The target is the lead, cadmium, zinc and mercury transporting ATPase from the Terrabacteria group, possibly a single domain of it.

Target sequence: MKKTLKIEGMKCCNCERHAREALEAINGVTVEKVSHDENVAVIDCAEDVSEATLKAAIEEEAGYTFLGVE

Starting antibody Fv, numbered sequentially along each chain: VH: EVQLLESGGGLVQPGGSLRLSCAASGFTFRKVWMSWVRQAPGKGLEWVSAISYGGGSTYYADSVKGRFTISRDNSKNTLYLQMNSLRDEDTAVYYCAKEFDGGHYIGFSDWGQGTLVTVSS VL: DIQMTQSPSSLSASVGDRVTITCQASQDVSYNLNWYQQRPGKAPKLLIFEASRLHTGVPSRFSGSGSGTDFTFTISSLQPEDIATYYCQQNMYYPDTFGQGTKLEIK

Folding the sequences together gives this model.
Amino acid sequence: MKKTLKIEGMKCCNCERHAREALEAINGVTVEKVSHDENVAVIDCAEDVSEATLKAAIEEEAGYTFLGVE
Amino acid sequence: EVQLLESGGGLVQPGGSLRLSCAASGFTFRKVWMSWVRQAPGKGLEWVSAISYGGGSTYYADSVKGRFTISRDNSKNTLYLQMNSLRDEDTAVYYCAKEFDGGHYIGFSDWGQGTLVTVSS
Amino acid sequence: DIQMTQSPSSLSASVGDRVTITCQASQDVSYNLNWYQQRPGKAPKLLIFEASRLHTGVPSRFSGSGSGTDFTFTISSLQPEDIATYYCQQNMYYPDTFGQGTKLEIK
């Protein structure tokens, strides 16, 4: 299912790579788009992927602030 | 001042193992993605491995997958590279490198001096 | 993997010359292209990031341009201390890949 993650703290194109790579390391997550200008990541994810798992990938591995799912 | 100090290089036989360390100071280590980059004598630069803030995501060049393990100890400000099943082609200077930590990930902004690994019979 | 091809492999120029080095990526890397200088026996030094942004402390004679697959690095007026090997690097996707290098000499 498609989800839009709200993310703060990405300042450049390489920040997008770190967010993308951290999210794709989660089994069942495919990243469609990451935009530092829009402060979002758009993903397709399995139903069993929790918001807490998404938050941990963004905050504990990539290094940005997870604001929620739209 | 950012400082990165590699250690653990040396002479080893094919099939052997070495563990490299990189002591970091002058920045908030736990908030920086870290990489190893190597350079064989007289050759160009080759990225080897990268690790995320917490160590939960690790990445490897195909040439080293399954043989090398990157890790970090954020309480000791130290990056590691465990190298197993070493081959002649792993002979290189190994650099520890960091990306910029101010909310911008800009190439490898700081590099250590490198540590030489020589794999020879 | 994304292949990075630099041209030329080596270059000889006079002090004061304008020097241009190109880098071509095998796939679109957007602006995720960096340039490094490596003097003999030293670690590489970052000069340019995001294709065109000058890293702190780097002299203004160095510049970069391009996006996508075709990138250019320029030294506007070559100085004696610019003797080095120059590398481009993409950081769009892992594995990061470097060009083969361009060795710059003063004639």
């Amino acid at each position: 299912m498609k989800k839009t993650l709200k993310i703060e703290g990405m300042k450049c194109c390489n920040c997008e790579r770190h967010a993308r790579e951290a999210l794709e390391a989660i089994n069942g997550v495919t990243v469609e788009k990451v935009s530092h200008d829009e402060n979002v990541a758009v993903i397709d994810c399995a139903e069993d992927v929790s918001e807490a798992t998404l938050k941990a990938a963004i905050e504990e591995e990539a290094g940005y602030t997870f604001l929620g799912v739209e | 001042e950012v400082q990165l100090l590699e250690s653990g290089g040396g002479l080893v036989q094919p099939g052997g193992s070495l563990r490299l360390s990189c002591a970091a100071s002058g920045f908030t280590f736990r908030k920086v993605w870290m990489s190893w980059v190597r350079q064989a004598p007289g050759k160009g630069l080759e990225w080897v491995s990268a690790i995320s803030y917490g160590g939960g995501s690790t990445y490897y060049a195909d040439s080293v997958k399954g043989r090398f393990t990157i890790s970090r100890d954020n309480s000791k400000n130290t990056l590691y590279l465990q190298m197993n099943s070493l081959r002649d082609e792993d002979t290189a200077v190994y650099y520890c490198a960091k990306e910029f930590d101010g909310g911008h990930y800009i190439g490898f902004s700081d590099w250590g001096q490198g540590t030489l690994v020589t794999v020879s019979s | 993997d994304i292949q990075m091809t630099q041209s030329p492999s080596s270059l000889s120029a006079s002090v004061g010359d304008r020097v241009t080095i190109t880098c071509q990526a095998s796939q679109d890397v957007s602006y995720n292209l960096n340039w490094y200088q490596q003097r003999p026996g030293k670690a590489p030094k970052l000069l340019i990031f995001e294709a065109s942004r000058l890293h702190t402390g780097v002299p203004s004679r160095f510049s970069g341009s391009g996006s996508g697959t075709d990138f250019t690095f320029t030294i506007s007026s070559l100085q004696p201390e610019d003797i080095a090997t120059y590398y481009c690097q993409q950081n769009m996707y892992y594995p990061d890949t470097f060009g083969q290098g361009t060795k710059l000499e003063i004639k």

Every structure and every statement about binding here comes from computation, not from experiment.

The first step changes heavy-chain tyrosine 53 to phenylalanine and glycine 55 to isoleucine in CDR-H2, and light-chain tyrosine 93 to glycine and aspartate 96 to asparagine in CDR-L3. The starting design, which is the first template, has no reliable pose from which to read contacts. Computed binding goes down. The variant cannot be placed reliably either, so the loss has no structural explanation.

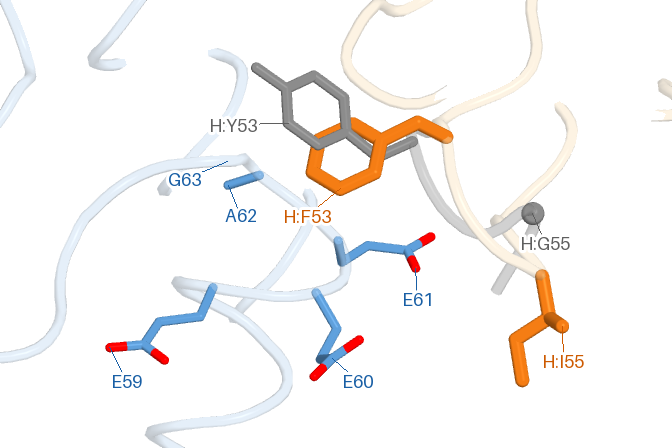
Heavy-chain tyrosine 53 to phenylalanine and glycine 55 to isoleucine near target Glu59 to Gly63, with old side chains in gray, new ones in orange and target residues in blue. In every panel, a dashed line is a polar contact in that particular model; the text counts only contacts that most of the models share.

The second step changes heavy-chain tryptophan 33 to tyrosine in CDR-H1 and histidine 104 to tyrosine in CDR-H3, again without known contacts. The calculation disfavors the pair. The pose remains uncertain, and the two effects cannot be separated.

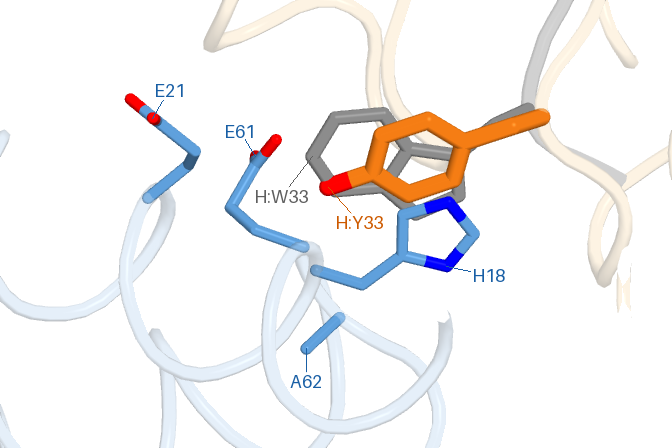
Heavy-chain tryptophan 33 to tyrosine, with target His18, Glu21, Glu61 and Ala62.

Step three makes one mutation in the unplaced starting design, heavy-chain tyrosine 53 to leucine. By the model, this variant is more likely to bind, and it becomes the template. A defined pose emerges, with Leu53 resting against target Glu60, Glu61 and Ala62 and forming a backbone-to-backbone hydrogen bond with Glu61. The smaller side chain may let CDR-H2 approach this helix end closely enough for the backbones to pair.

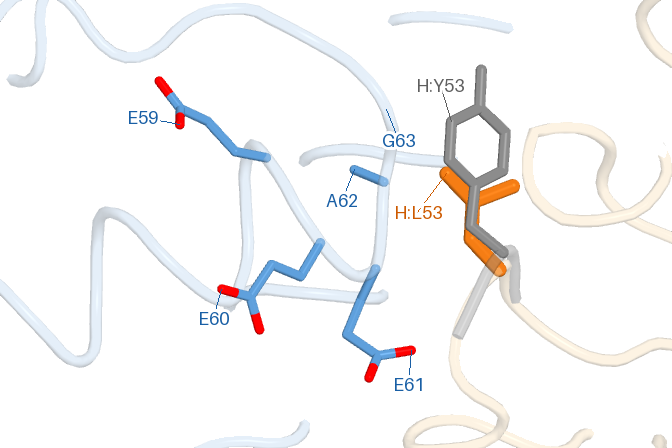
Heavy-chain tyrosine 53 to leucine, with target Glu59 to Gly63.

Step four changes heavy-chain isoleucine 106 to proline, at a CDR-H3 position that only grazes target Asn14. Computed binding is essentially unchanged, and the template stays. Pro106 lies against target Cys12 and Asn14, and its backbone hydrogen bonds to Asn14, so added contact does not necessarily bring a predicted gain.

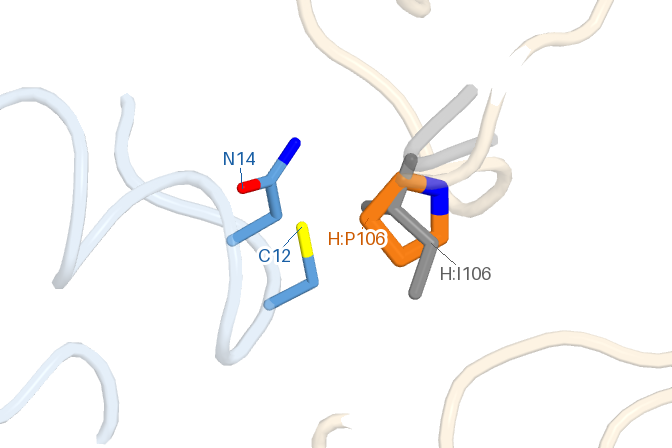
Heavy-chain isoleucine 106 to proline, with target Cys12 and Asn14.

Step five combines heavy-chain tryptophan 33 to tyrosine with light-chain tyrosine 94 to threonine. Trp33 packs against target His18 and Ala62 and hydrogen bonds to His18 and the backbone of Glu61 and Ala62, while Tyr94 lies along target Arg17 and Glu21. The variant is disfavored by the calculation. Tyr33 keeps the packing but loses the hydrogen bonds, and Thr94 trades packing for hydrogen bonds to the same residues. Either reduction in ring surface could be responsible.

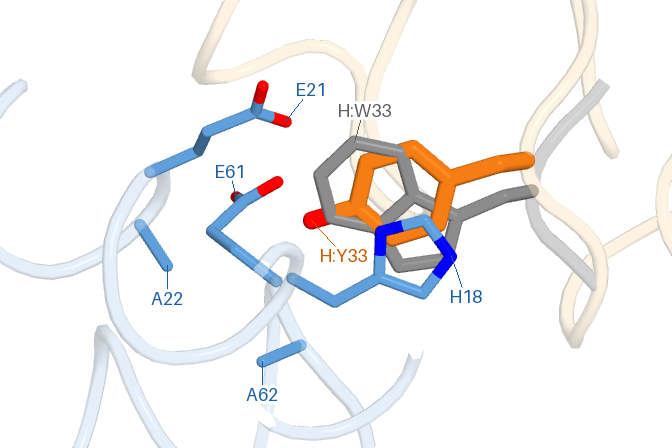
Heavy-chain tryptophan 33 to tyrosine, with target His18, Glu21, Ala22, Glu61 and Ala62.

Step six changes heavy-chain glycine 56 to histidine, where the backbone hydrogen bonds to target Glu61. The model finds the variant about as likely to bind, and it is not kept. His56 preserves the bond and adds packing against Glu61, which suggests room for a side chain but little use for this one.

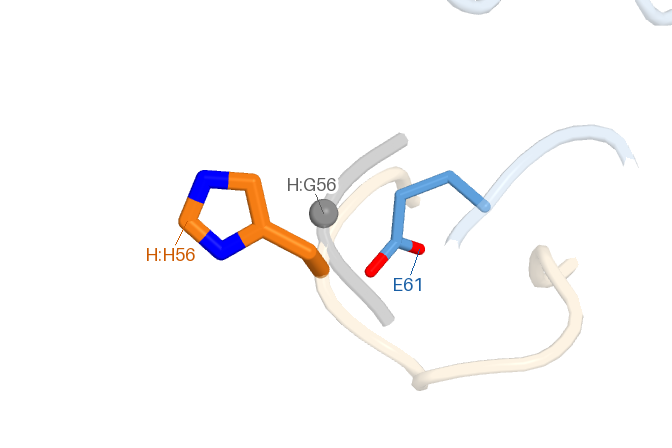
Heavy-chain glycine 56 to histidine, with target Glu61.

Step seven changes heavy-chain glycine 55 to arginine, glycine 56 to alanine and isoleucine 106 to valine, along with light-chain tyrosine 94 to isoleucine. Both glycines bond through their backbones to target Glu61, Ile106 brushes Asn14, and Tyr94 covers Arg17 and Glu21. Computed binding goes down, and the pose becomes unreliable. Since positions 56 and 106 have tolerated other residues, Gly55 and Tyr94 are the likelier sensitive sites, although neither is isolated.

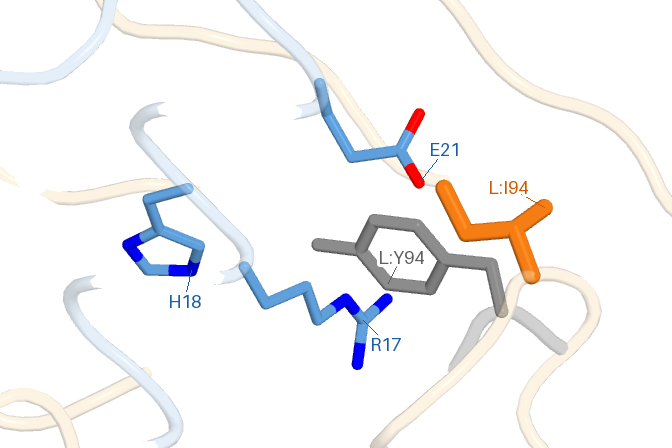
Light-chain tyrosine 94 to isoleucine, with target Arg17, His18 and Glu21.

Step eight changes heavy-chain glycine 54 to valine and phenylalanine 100 to arginine, and light-chain glutamate 50 to asparagine and tyrosine 94 to phenylalanine. In the template, the Gly54 backbone bonds to target Glu61, Phe100 grazes Tyr64, Glu50 in CDR-L2 meets Cys12, and Tyr94 lies on Arg17 and Glu21. The calculation strongly disfavors this set, and no dependable pose remains. A branched valine could distort the glycine-rich turn around Glu61, but any of the four mutations may contribute.

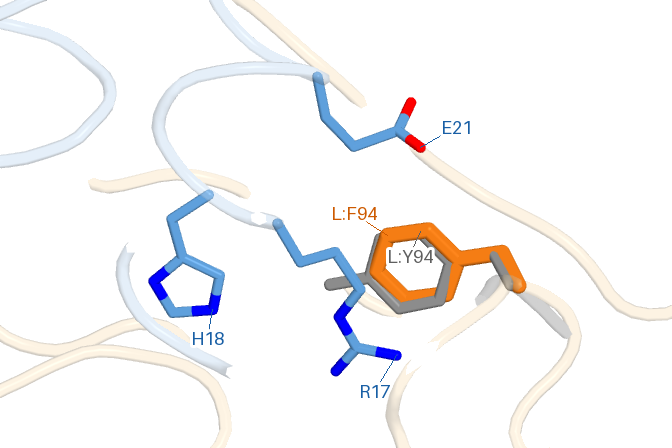
Light-chain tyrosine 94 to phenylalanine, with the variant laid onto the earlier design's pose beside target Arg17, His18 and Glu21.

Step nine changes light-chain asparagine 91 to aspartate, a residue whose backbone hydrogen bonds to target Arg17. Computed binding holds roughly level, and the template is retained. The backbone bond survives, but the new charge forms no salt bridge with Arg17, and heavy-chain Glu99 loses its hydrogen bond to target Asn14.

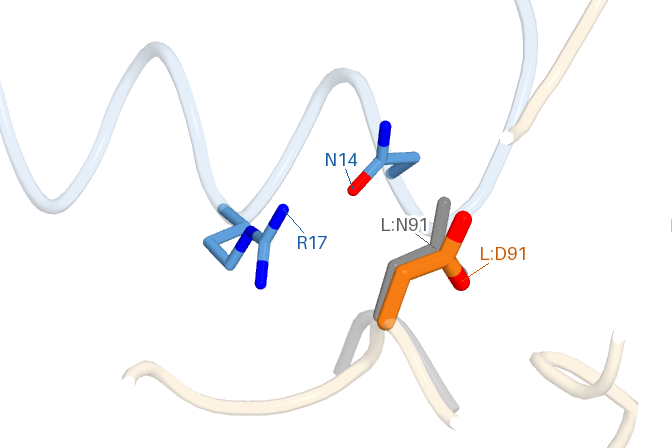
Light-chain asparagine 91 to aspartate, with target Asn14 and Arg17.

Step ten pairs heavy-chain phenylalanine 100 to asparagine with light-chain tyrosine 93 to lysine. The old rings make only glancing contact, with target Tyr64 and Arg17 respectively. The calculation shows no real preference, so neither mutation is kept. Asn100 has no lasting contact, Lys93 still only skims Arg17, and heavy-chain Tyr59 gains a hydrogen bond to target Glu21. Both mutated positions appear peripheral.

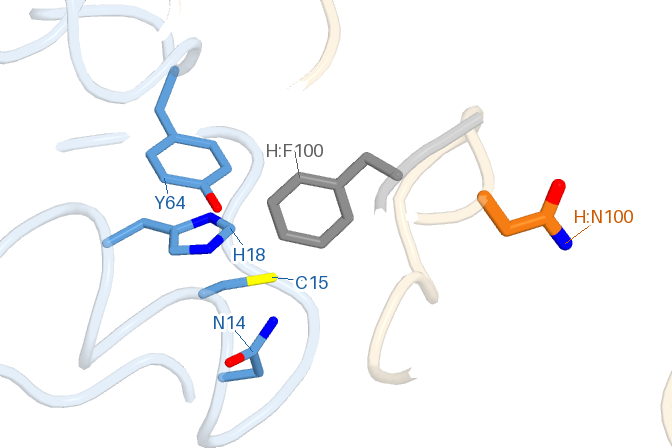
Heavy-chain phenylalanine 100 to asparagine, with target Asn14, Cys15, His18 and Tyr64.

Step eleven changes heavy-chain serine 57 to valine and isoleucine 106 to serine. Ser57 sits just within reach of target Glu21, Ala22, Ala25 and Glu61, and Ile106 of Asn14. Computed binding goes up, and both mutations enter the template. Val57 packs against Ala22, Ala25 and Glu61, Ser106 remains marginal, and heavy-chain Tyr59 gains a hydrogen bond to target Glu21. A small hydrophobic side chain suits the alanine patch, making valine the plausible source of the gain, though it is not tested alone.

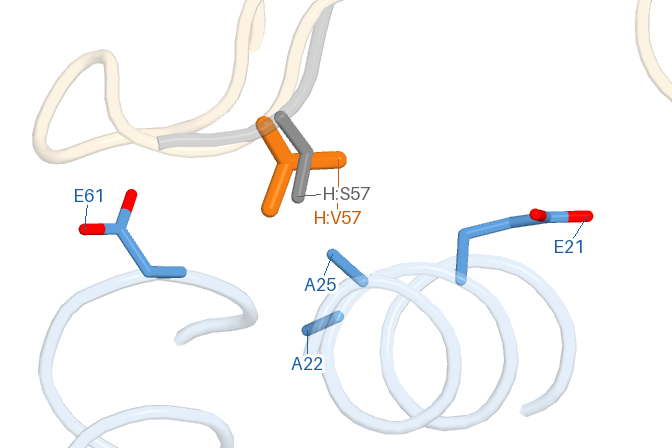
Heavy-chain serine 57 to valine, with target Glu21, Ala22, Ala25 and Glu61.

Step twelve changes heavy-chain serine 52 to phenylalanine, glycine 102 to serine and serine 106 to tyrosine, plus light-chain asparagine 32 to threonine. Ser52 packs against and hydrogen bonds to target Glu61, whereas the others lightly touch Tyr64 (Gly102), Asn14 (Ser106), and Cys13 and Asn14 (Asn32). The result is less likely to bind, by the model. Phe52 spreads across target His18, Glu21, Ala22 and Glu61 but gives up the hydrogen bond. Ser102 and Tyr106 make no stable contact, and Thr32 only brushes Cys13.

Elsewhere, heavy-chain Trp33 gains contact with target Tyr64 but loses its bonds to the Glu61 and Ala62 backbone. Heavy-chain Glu99 loses a salt bridge to target Arg17, while the light-chain Tyr93 backbone gains a bond to that arginine. The bulky Phe52 may be displacing its neighbors, although the other mutations cannot be excluded.

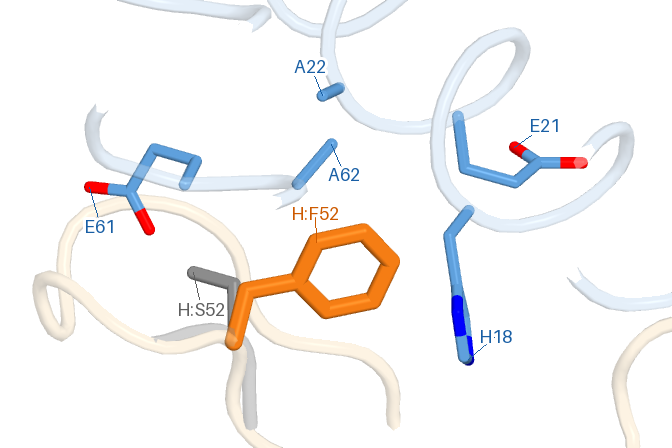
Heavy-chain serine 52 to phenylalanine, with target His18, Glu21, Ala22, Glu61 and Ala62.

Step thirteen changes heavy-chain histidine 104 to glutamate, and light-chain valine 29 to isoleucine, serine 30 to arginine and tyrosine 93 to glutamate. His104 packs against target Lys11 and hydrogen bonds to the Gly9 backbone. In CDR-L1, Val29 has no steady partner and Ser30 grazes target Cys13, while Tyr93 in CDR-L3 skims Arg17 and Arg20. The calculation favors this variant, and all four mutations are carried forward.

Arg30 now lies against target Cys13 and forms a salt bridge with Glu16. Glu104 keeps only the packing on Lys11, Ile29 stays off the target, and Glu93 remains at the fringe of Arg17. On the heavy chain, Val57 loses contact with target Ala25, Glu99 its salt bridge to Arg17, and Tyr105 its backbone bond to Asn14. The new charge pair, perhaps aided by glutamates near basic target residues, may outweigh these losses, but no mutation is isolated.

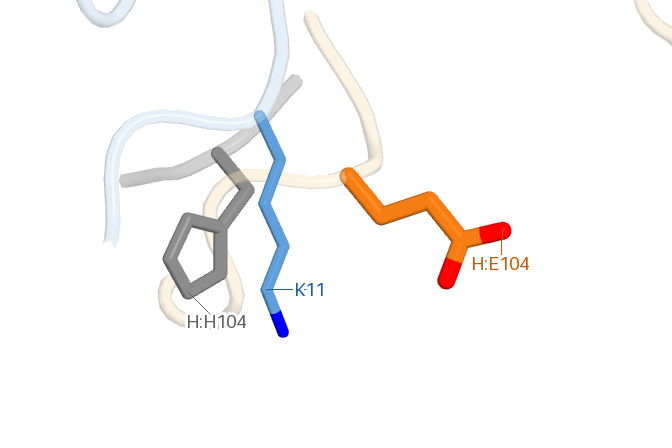
Heavy-chain histidine 104 to glutamate beside target Lys11, with the old binder laid onto the new pose.

Step fourteen changes light-chain aspartate 96 to tyrosine, at a position that forms a salt bridge with target Arg17. Computed binding goes down sharply. Tyr96 packs against Arg17 and hydrogen bonds to Asn14, but cannot balance the arginine's charge. Heavy-chain Gly55 and Val57 also lose their contacts with target Glu61 and Ala22, respectively. The salt bridge probably anchors the pose, and the larger ring may shift it as well.

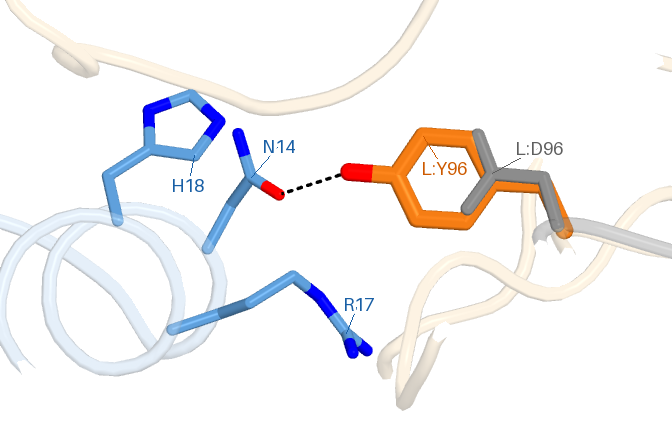
Light-chain aspartate 96 to tyrosine, with target Asn14, Arg17 and His18.

Step fifteen changes heavy-chain glycine 55 to lysine, where the backbone hydrogen bonds to target Glu61. By the model, the variant is less likely to bind. Despite its complementary charge, Lys55 only brushes Glu61. The backbone bond disappears, as does the contact between heavy-chain Val57 and target Ala22. The turn probably needs the conformational freedom of glycine, consistent with the disfavored variants carrying isoleucine or arginine here.

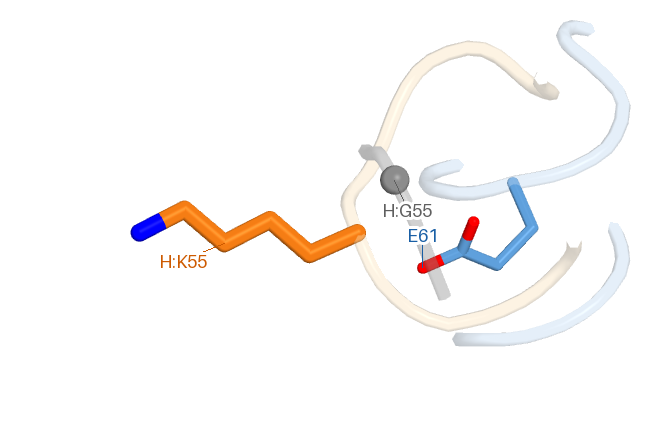
Heavy-chain glycine 55 to lysine, with target Glu61.

Step sixteen combines heavy-chain tryptophan 33 to tyrosine with light-chain asparagine 91 to aspartate. Trp33 packs against target His18 and Ala62 and bonds to the Glu61 and Ala62 backbone, and the Asn91 backbone bonds to Arg17. Computed binding goes down. Tyr33 retains His18 and Glu61 but loses Ala62, while Asp91 keeps its bond. Heavy-chain Val57 regains target Ala25, but heavy-chain Leu53 loses its packing on Gly63, heavy-chain Tyr59 its bond to Glu21, and light-chain Asn32 its packing on Cys13. Because Asp91 alone is neutral on an earlier template, the missing tryptophan is the likelier cause.

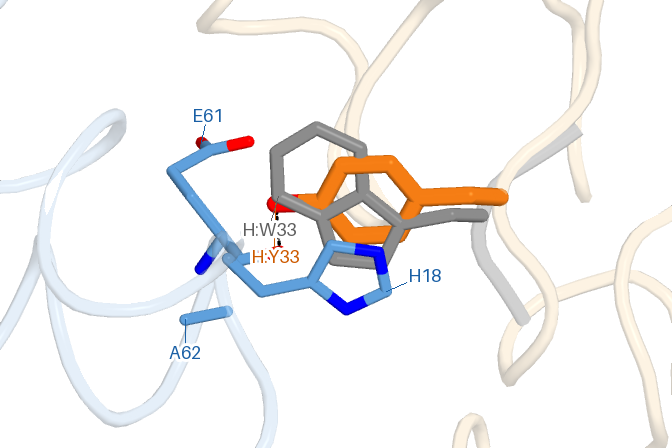
Heavy-chain tryptophan 33 to tyrosine, with target His18, Glu61 and Ala62.

The best design overall is that of step thirteen, which has a confidently modelled interface and is far more likely to bind than the start, by the model. It carries heavy-chain Leu53, Val57, Glu104 and Ser106 and light-chain Ile29, Arg30 and Glu93.

Final sequence: VH: EVQLLESGGGLVQPGGSLRLSCAASGFTFRKVWMSWVRQAPGKGLEWVSAISLGGGVTYYADSVKGRFTISRDNSKNTLYLQMNSLRDEDTAVYYCAKEFDGGEYSGFSDWGQGTLVTVSS VL: DIQMTQSPSSLSASVGDRVTITCQASQDIRYNLNWYQQRPGKAPKLLIFEASRLHTGVPSRFSGSGSGTDFTFTISSLQPEDIATYYCQQNMEYPDTFGQGTKLEIK

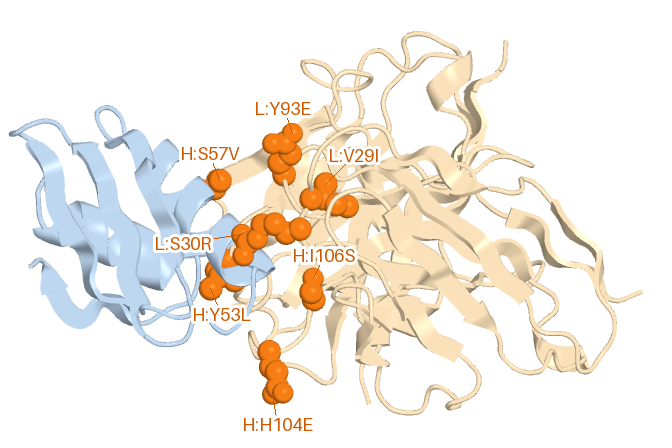
The final complex, with the target in pale blue, the binder in pale orange and side chains that differ from the start as orange spheres.

The predictions favor a binder that holds two neighboring regions of this target. Around target Glu60 to Gly63, they favor a compact heavy-chain loop rich in hydrogen bonds, with serine at 52, leucine rather than tyrosine at 53, and glycine at 55 and probably 54. Heavy-chain Trp33 spans target His18 and Ala62, and a small hydrophobic residue at 57 suits Ala22. Along the helix from target Cys13 to Glu21, they favor matched charges, chiefly light-chain Asp96 against Arg17 and probably Arg30 against Glu16. Light-chain Tyr94 and heavy-chain Tyr59 cover Glu21, and heavy-chain Glu99 hydrogen bonds to Asn14 and His18.

The calculation argues against replacing light-chain Asp96 with a bulky neutral residue or adding a side chain at heavy-chain 55. Less directly, it disfavors enlarging heavy-chain Ser52 or replacing heavy-chain Trp33 or light-chain Tyr94. Extra contact at heavy-chain 56 or 106 brings no predicted benefit by itself.